# Replacements in a minibinder for a cyanobacterial protein

The target is a putative transcriptional regulator from Cyanophyceae.

Target sequence: MNNNTQVLNKGHTNVEISPREELVLLALFNKELYGLQIPQAMEEASGGQRQMGIGTLYPVLHSLEKKGLVESRWGDEAREERGGARRRYYKLTGSGVTTLEAFQSFRSNLLTWQPS

Starting binder sequence: SEEEKEENKAIADMALTMLQDITAEHVGNSKKALKKFKEAAKSIKEAAKGAKLRKKAIKKAKDFQKELNKTLKDNKKKAALANKYIDDLKKLLQ

Predicted starting complex, target first:
Amino acid sequence: MNNNTQVLNKGHTNVEISPREELVLLALFNKELYGLQIPQAMEEASGGQRQMGIGTLYPVLHSLEKKGLVESRWGDEAREERGGARRRYYKLTGSGVTTLEAFQSFRSNLLTWQPS
Amino acid sequence: SEEEKEENKAIADMALTMLQDITAEHVGNSKKALKKFKEAAKSIKEAAKGAKLRKKAIKKAKDFQKELNKTLKDNKKKAALANKYIDDLKKLLQ
Repeated sequence: MNNNTQVLNKGHTNVEISPREELVLLALFNKELYGLQIPQAMEEASGGQRQMGIGTLYPVLHSLEKKGLVESRWGDEAREERGGARRRYYKLTGSGVTTLEAFQSFRSNLLTWQPS
Repeated sequence: SEEEKEENKAIADMALTMLQDITAEHVGNSKKALKKFKEAAKSIKEAAKGAKLRKKAIKKAKDFQKELNKTLKDNKKKAALANKYIDDLKKLLQ
């Protein structure tokens, strides 16, 4: 039996995340991605049904960093095909992983919940 | 305050990130790049209410522009296109 009380207590945090923030955390799970790979992953994973514009993406990443759920670093590589641009890479922190796992567990428990 | 200094740094880094990602994705397409840069400028202005923070974002754009011109020194057509939308972004951030 899934111990819903124990999982919620263990994974319960006072950090609230939006549905868009949760999707970004999912895209980053076990991966380090540069920013624009995130909406690419969302679009491909949804068969084209989900799109996230840059006007939404980067404020969401900023919010997640401010919450301590995501961290970032500059890549050290400038390339001519990118106009001399460098990429900024994002990955989950330990808190980000814990938060995401708690939400995934809660959704799974809710899905399988049965009335007494 | 220390919280304000950290927020200012994060917003300036966000601006530079958006600028660099848009440049990397659209260096050969000025119309699509301009649309994306307008979206970026709006987001930066909403996040950065003060003129000091917008000036910091503009400075990061200028620093990137110098690196771009060095990297594209042998590709003047791409350099001209990239410079145009970076200049437009700096203007929109005013």

All structures and outcomes here are computed predictions, not measurements, and real binding may differ.

## Round 1: Isoleucine in place of Lys76

With isoleucine in place of Lys76, the binder ends up with far worse predicted binding, so the starting design stays. This fourth-helix lysine has no steady target contact, yet the variant cannot be placed reliably on the target. The contacts do not explain why.

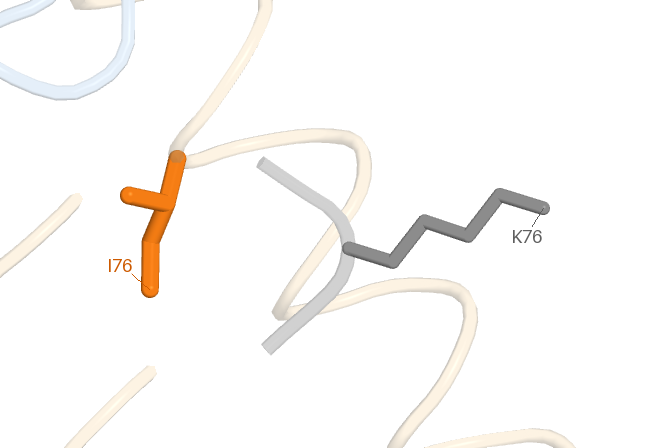
Isoleucine (orange) in place of binder Lys76 (gray), overlaid on the earlier pose, with no target residue (otherwise blue) near enough to draw. The close-ups each come from a single predicted structure, whose polar contacts are dashed; the description keeps to bonds found in a majority of the models.

## Round 2: Aspartate in place of Asn29

Aspartate in place of binder Asn29 seems favorable to predicted binding and is carried forward. This loop position gains a negative charge but has no steady target contact before or after, leaving the improvement unexplained.

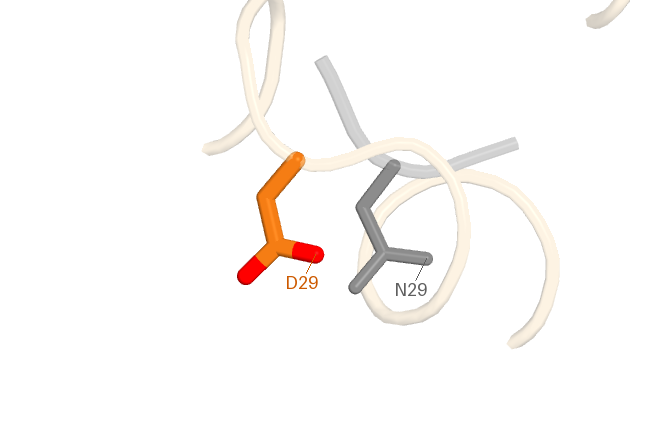
Aspartate in place of binder Asn29, with no target residue near enough to draw.

## Round 3: Arginine in place of Met14

Arginine in place of binder Met14 is classed as reducing predicted affinity and is dropped. Both side chains rest against target Tyr58 and Pro59 from the first helix. Elsewhere, binder Asp21 loses its salt bridge to target Arg87, suggesting that a charge on this largely nonpolar patch disturbs how the helix sits.

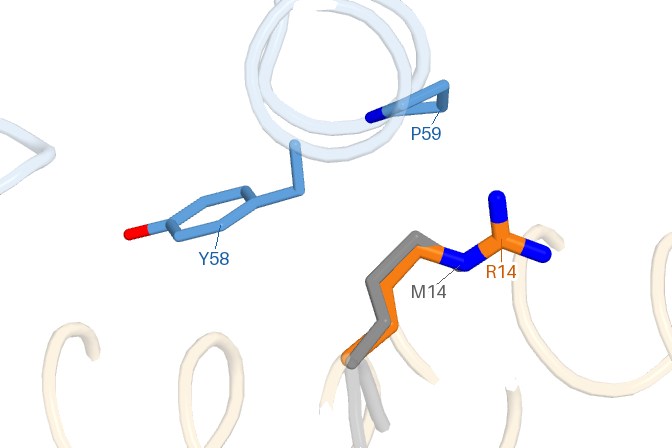
Arginine in place of binder Met14, with target Tyr58 and Pro59.

## Round 4: Glutamine in place of Met18

Glutamine in place of Met18 is evaluated next, and the binder is predicted to be far looser than the best design so far. The first-helix methionine lies against target Ile54 and Tyr58, whereas glutamine yields no dependable complex. A polar amide probably suits this greasy surface poorly. Methionine stays.

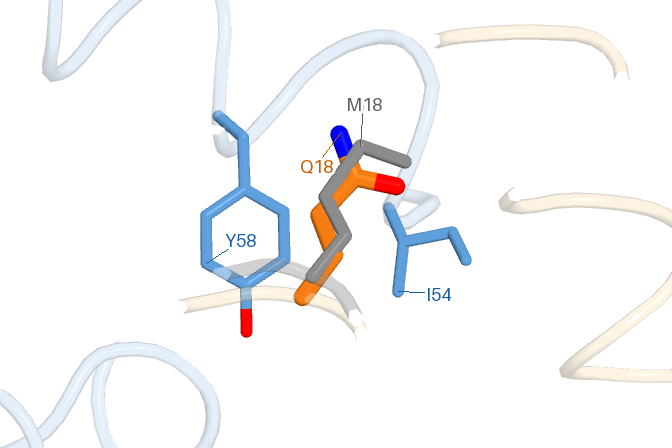
Glutamine in place of binder Met18, with target Ile54 and Tyr58.

## Round 5: Arginine in place of Glu39, lysine in place of Leu72

The Arg39 and Lys72 form of the binder is expected to grip far less tightly and is discarded. Beforehand, its second-helix Glu39 touches target Ile54, and its third-helix Leu72 meets target Glu80 and Gly83. Afterward, no reliable arrangement emerges. The charge reversal, the lost hydrophobic side chain or both could be responsible.

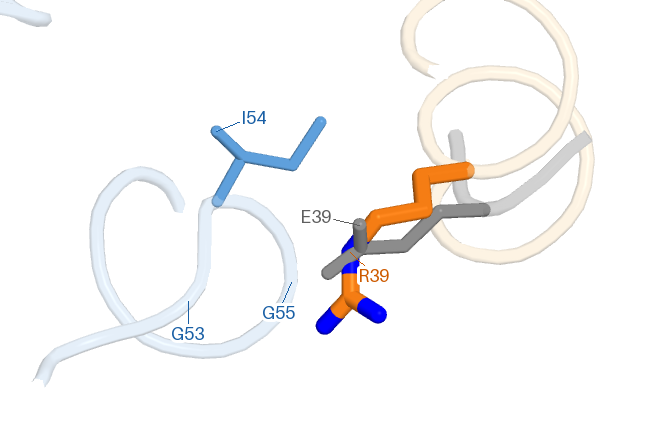
Arginine in place of binder Glu39, with target Gly53, Ile54 and Gly55.

## Round 6: Phenylalanine in place of Leu72, arginine in place of Lys78

As for Phe72 with Arg78, the binder ends up binding worse in the prediction, and neither is kept. Phenylalanine loses leucine's contacts with target Glu80 and Gly83, and arginine loses lysine's faint touch on target Glu80 and Glu81. Binder Phe64 and Thr71 also release target Gly84, suggesting a weaker hold on that loop.

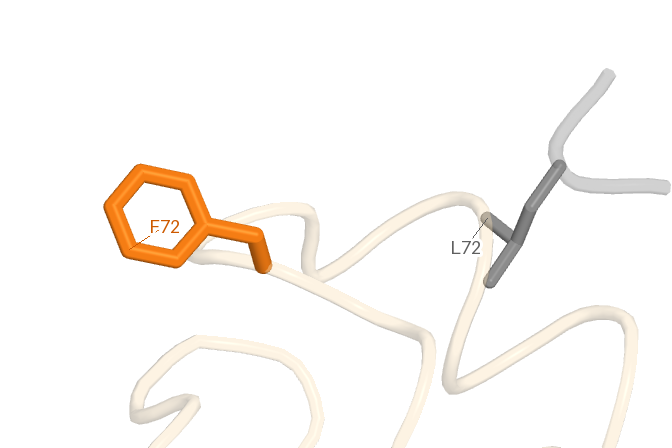
Phenylalanine in place of binder Leu72, overlaid in the new pose, with no target residue near enough to draw.

## Round 7: Lysine in place of Asp21, arginine in place of Glu39

It seems that Lys21 and Arg39 together are strongly unfavorable to the binder's predicted binding, so both are dropped. Binder Asp21 touches target Leu36, hydrogen-bonds to target Tyr58 and pairs with target Arg87, while the variant finds no trustworthy placement. Lysine could repel that arginine, but binder Arg39 also appears in round 5, so the blame cannot be assigned.

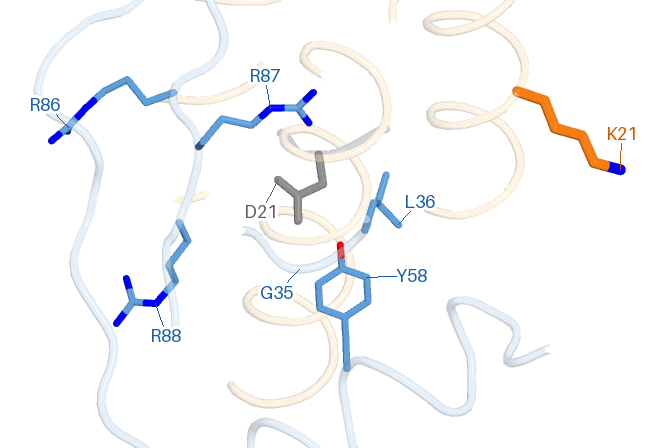
Lysine in place of binder Asp21, overlaid on the earlier pose, with target residues including Leu36, Tyr58 and Arg87.

## Round 8: Tryptophan in place of Thr23, glutamate in place of Lys36

The binder carrying Trp23 and Glu36 is classed as higher in predicted affinity and becomes the best design so far. Threonine touches target Gly83 and Ala85; tryptophan lies against that glycine and hydrogen-bonds to its backbone. Binder position 36 only grazes target Ile54 either way. Glycine leaves its backbone accessible to a flat ring, but neither replacement is tested alone.

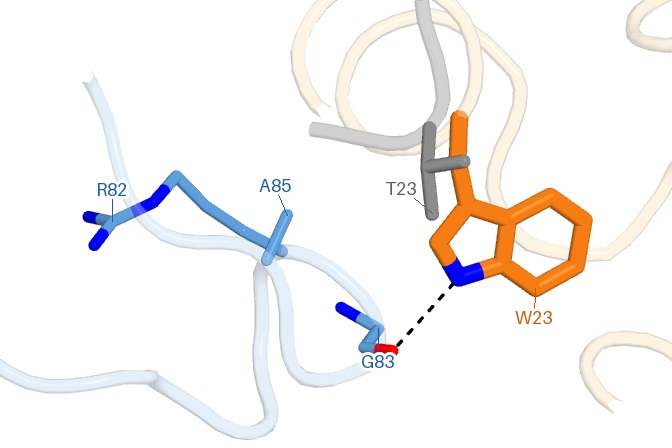
Tryptophan in place of binder Thr23, with target Arg82, Gly83 and Ala85.

## Round 9: Methionine in place of Ala24, alanine in place of Ser43

Here Met24 and Ala43 are evaluated, giving a binder modelled as looser, which is set aside. Methionine keeps the contact with target Arg82 and adds target Ala85, Arg86 and Arg87. Binder Ala43 touches target Gly55 and Pro59 but lacks serine's hydrogen bond to that glycine's backbone, and binder Trp23 leaves target Gly83. Added contact need not improve a design.

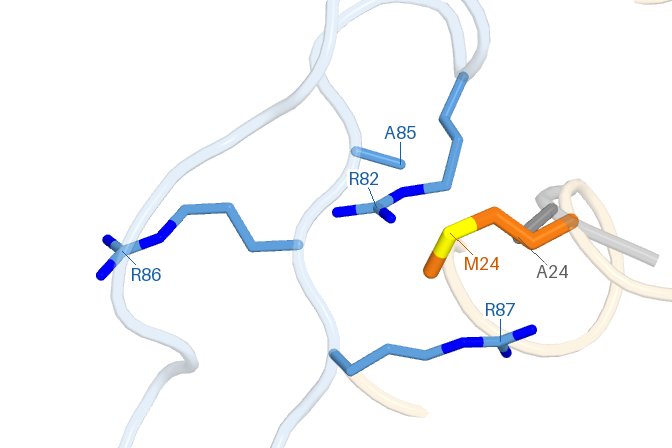
Methionine in place of binder Ala24, with target Arg82, Ala85, Arg86 and Arg87.

## Round 10: Asparagine in place of Phe64, alanine in place of Leu68

The Asn64 and Ala68 form of the binder is predicted to grip far less tightly and is not kept. The original third-helix pair covers target Gly84 and Ala85, and the variant has no convincing bound arrangement. Removing two large hydrophobic side chains may weaken both that contact and the binder's own core.

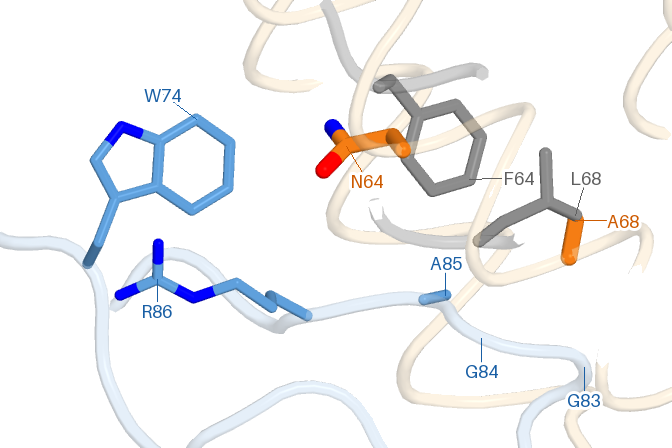
Asparagine and alanine in place of binder Phe64 and Leu68, overlaid on the earlier pose, with target residues including Gly84 and Ala85.

## Round 11: Tyrosine in place of Met14, valine in place of Glu67

With Tyr14 and Val67, the binder ends up far worse in computed binding, so both are dropped. Tyrosine keeps methionine's contacts with target Tyr58 and His62, loses target Pro59, and hydrogen-bonds to target Leu61, His62 and Glu65. Valine loses glutamate's contact with target Ala78. The whole binder shifts and its Trp23 leaves target Gly83, perhaps outweighing the new bonds.

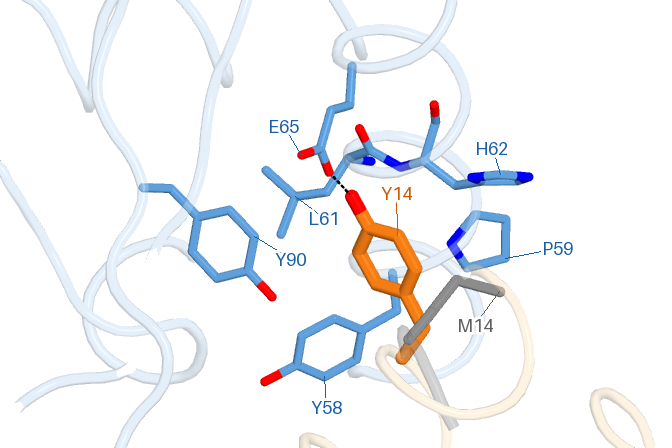
Tyrosine in place of binder Met14, with target residues including Tyr58, Leu61, His62 and Glu65.

## Round 12: Tyrosine in place of Glu25, valine in place of Glu36

Placed in the best design so far, Tyr25 and Val36 seem highly unfavorable to predicted binding and are discarded. Tyrosine still touches target Leu36 but cannot reproduce glutamate's salt bridge with target Arg87. Valine loses a glancing contact with target Ile54. The binder shifts and its Asp21 also loses its bridge to that arginine, so lost charge pairing plausibly contributes.

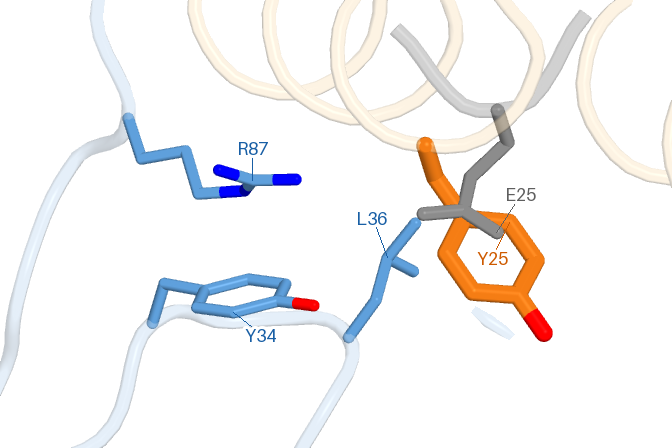
Tyrosine in place of binder Glu25, with target Tyr34, Leu36 and Arg87.

## Round 13: Tryptophan in place of Asp21

Tryptophan in place of binder Asp21 is classed as greatly reducing predicted affinity, and aspartate stays. Its bonds to target Tyr58 and Arg87 give way to a complex that cannot be modelled reliably. This single replacement, consistent with round 7, suggests that the site needs a small, acidic hydrogen-bond acceptor.

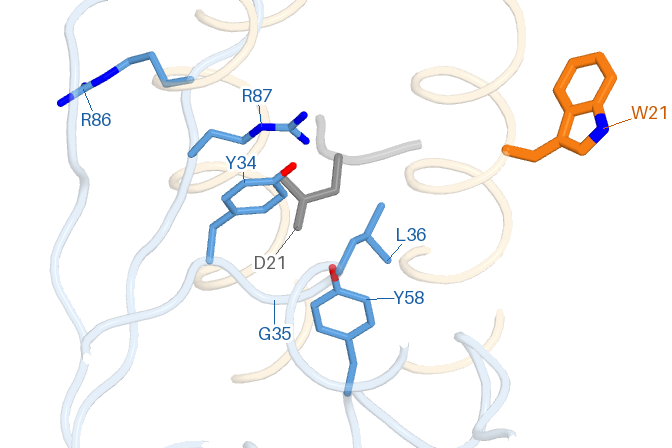
Tryptophan in place of binder Asp21, overlaid on the earlier pose, with target residues including Leu36, Tyr58 and Arg87.

## Round 14: Histidine in place of Asn75

Under evaluation is histidine in place of Asn75, and the binder is expected to be far looser, so asparagine stays. This loop residue hydrogen-bonds to target Glu80, whereas the variant has no dependable placement. The bulkier ring may fail to preserve that bond or the loop's shape.

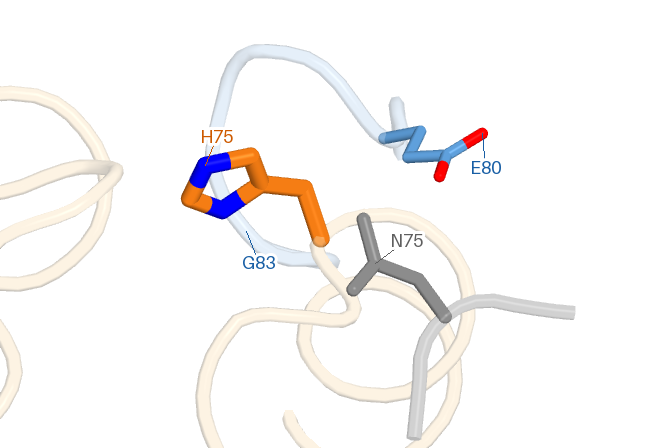
Histidine in place of binder Asn75, overlaid on the earlier pose, with target Glu80 and Gly83.

## Round 15: Asparagine in place of Ser30

The Asn30 form of the binder is predicted to grip more tightly and is carried forward. Neither loop residue steadily contacts the target, so the effect is probably indirect. Binder Glu25 gains a hydrogen bond to target Tyr34 and binder Tyr85 meets target Leu36, although other contacts disappear, including binder Glu7's bond to target His62.

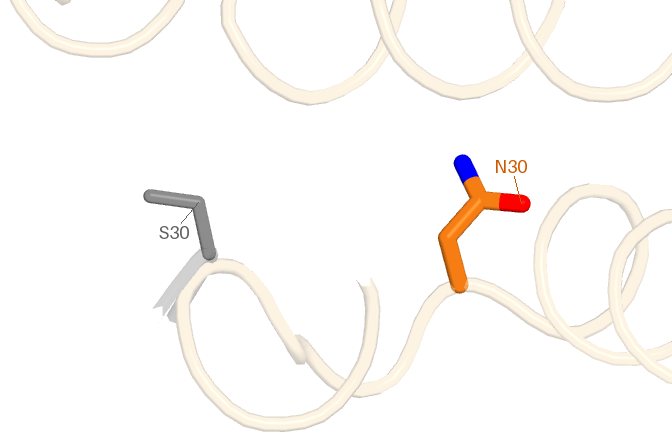
Asparagine in place of binder Ser30, overlaid in the new pose, with no target residue near enough to draw.

## Round 16: Methionine in place of Thr17, tyrosine in place of Phe37

As for Met17 with Tyr37, the binder ends up with worse modelled binding, and neither is kept. Threonine fits against target Tyr58, Trp74 and Arg88, but methionine retains only the tyrosine. Binder position 37 skims the loop around target Gly83 either way. Binder Gln20 also loses its bond to the backbone of target Arg86. Methionine may be too long, though its effect is not isolated.

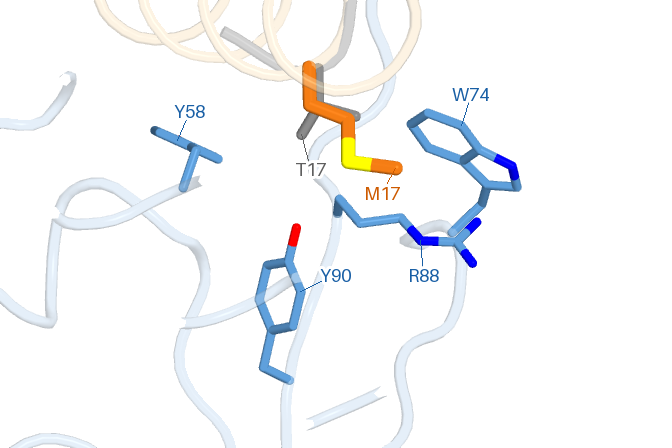
Methionine in place of binder Thr17, with target Tyr58, Trp74, Arg88 and Tyr90.

## Round 17: Glycine in place of Ala33

Glycine in place of binder Ala33 seems very unfavorable to predicted binding and is dropped. Neither residue steadily touches the target, but contacts rearrange elsewhere: binder Leu16 regains target Trp74, while binder Met14 and Met18 lose target Pro59 and Ile54, respectively. Flexible glycine may destabilize the binder's second helix.

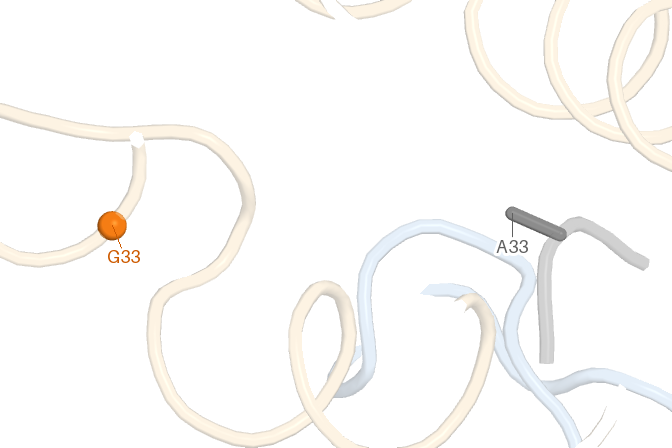
Glycine in place of binder Ala33, overlaid in the new pose, with no target residue near enough to draw.

## Round 18: Threonine in place of Trp23, phenylalanine in place of His26

The binder carrying Thr23 and Phe26 is classed as higher in predicted affinity, and both are kept. Threonine touches target Ala85 as tryptophan does, but drops the hydrogen bond that tryptophan by now makes to the backbone of target Arg82. Binder position 26 has no steady contact either way. Binder Asp21 trades its bonds with target Arg87 for one to the backbone of target Arg88. Neither replacement can take sole credit, but the tryptophan appears dispensable here.

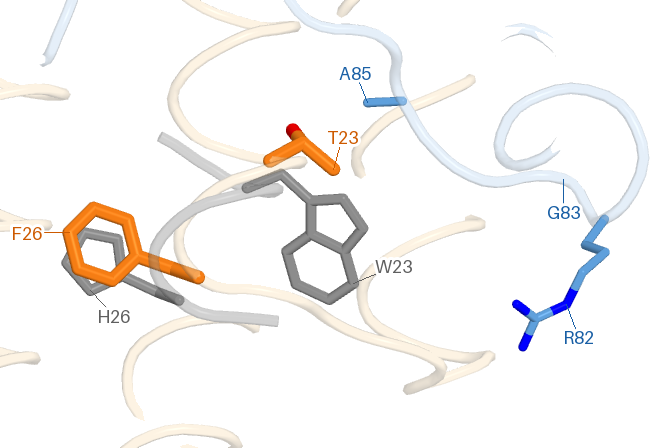
Threonine and phenylalanine in place of binder Trp23 and His26, with target Arg82, Gly83 and Ala85.

## Round 19: Alanine in place of Glu25, proline in place of Leu34

Ala25 and Pro34 are evaluated together, giving a binder predicted to be far looser, which is discarded. Binder Glu25 touches target Leu36 and pairs with target Arg87, while binder Leu34 brushes target Gly83 and Gly84. The variant cannot be positioned reliably. Alanine removes the charge and proline tends to disrupt helices, so either could contribute.

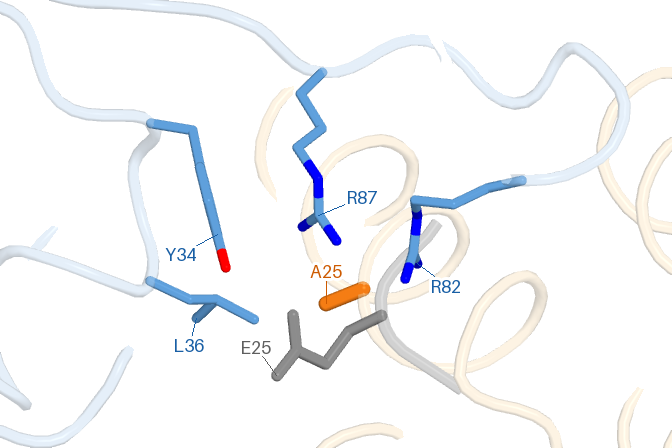
Alanine in place of binder Glu25, with target Tyr34, Leu36, Arg82 and Arg87.

## The resulting design

The overall best comes from round 18, with a confidently modelled interface and far better predicted binding than the start. It carries Phe26, Asp29, Asn30 and Glu36, with position 23 back to threonine.

Final binder sequence: SEEEKEENKAIADMALTMLQDITAEFVGDNKKALKEFKEAAKSIKEAAKGAKLRKKAIKKAKDFQKELNKTLKDNKKKAALANKYIDDLKKLLQ

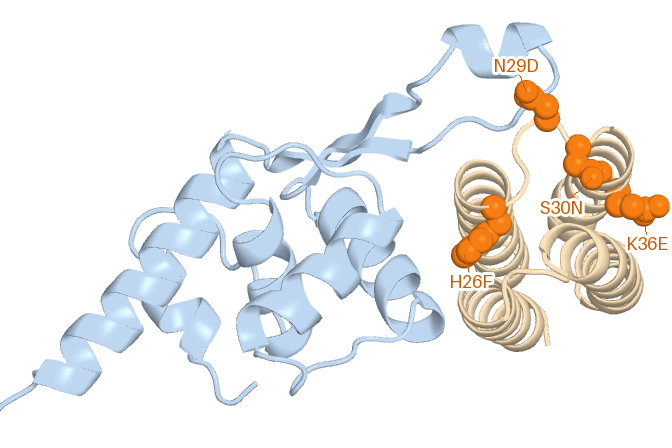
The final complex, with the target pale blue, the binder pale orange and side chains that differ from the start as orange spheres.

## What this target wants from a binder

The predictions favor an interface carried by the binder's first helix. Flexible, nonpolar Met14 and Met18 cover the surface around target Tyr58, and compact binder Thr17 fits among target Tyr58, Trp74 and Arg88. Binder Gln20 bonds to the backbone of target Arg86, and small binder Ala24 sits against the same loop. Acidic side chains are favored at binder positions 21 and 25, the first hydrogen-bonding to target Tyr58 and the second pairing with target Arg87. From the fourth helix, binder Tyr85 and Asp88 add contacts around target Ile54, though neither is tested by replacement.

In the binder, the predictions disfavor positive charge at 14, a polar amide at 18, bulk at 21 and glycine at 33. They also favor retaining Asn75, Lys76 and, on paired evidence only, hydrophobic Phe64 and Leu68. The retained replacements all lie in or near the turn between the first two helices and make little direct target contact, so the predictions favor preserving the central side chains while adjusting the structure around them.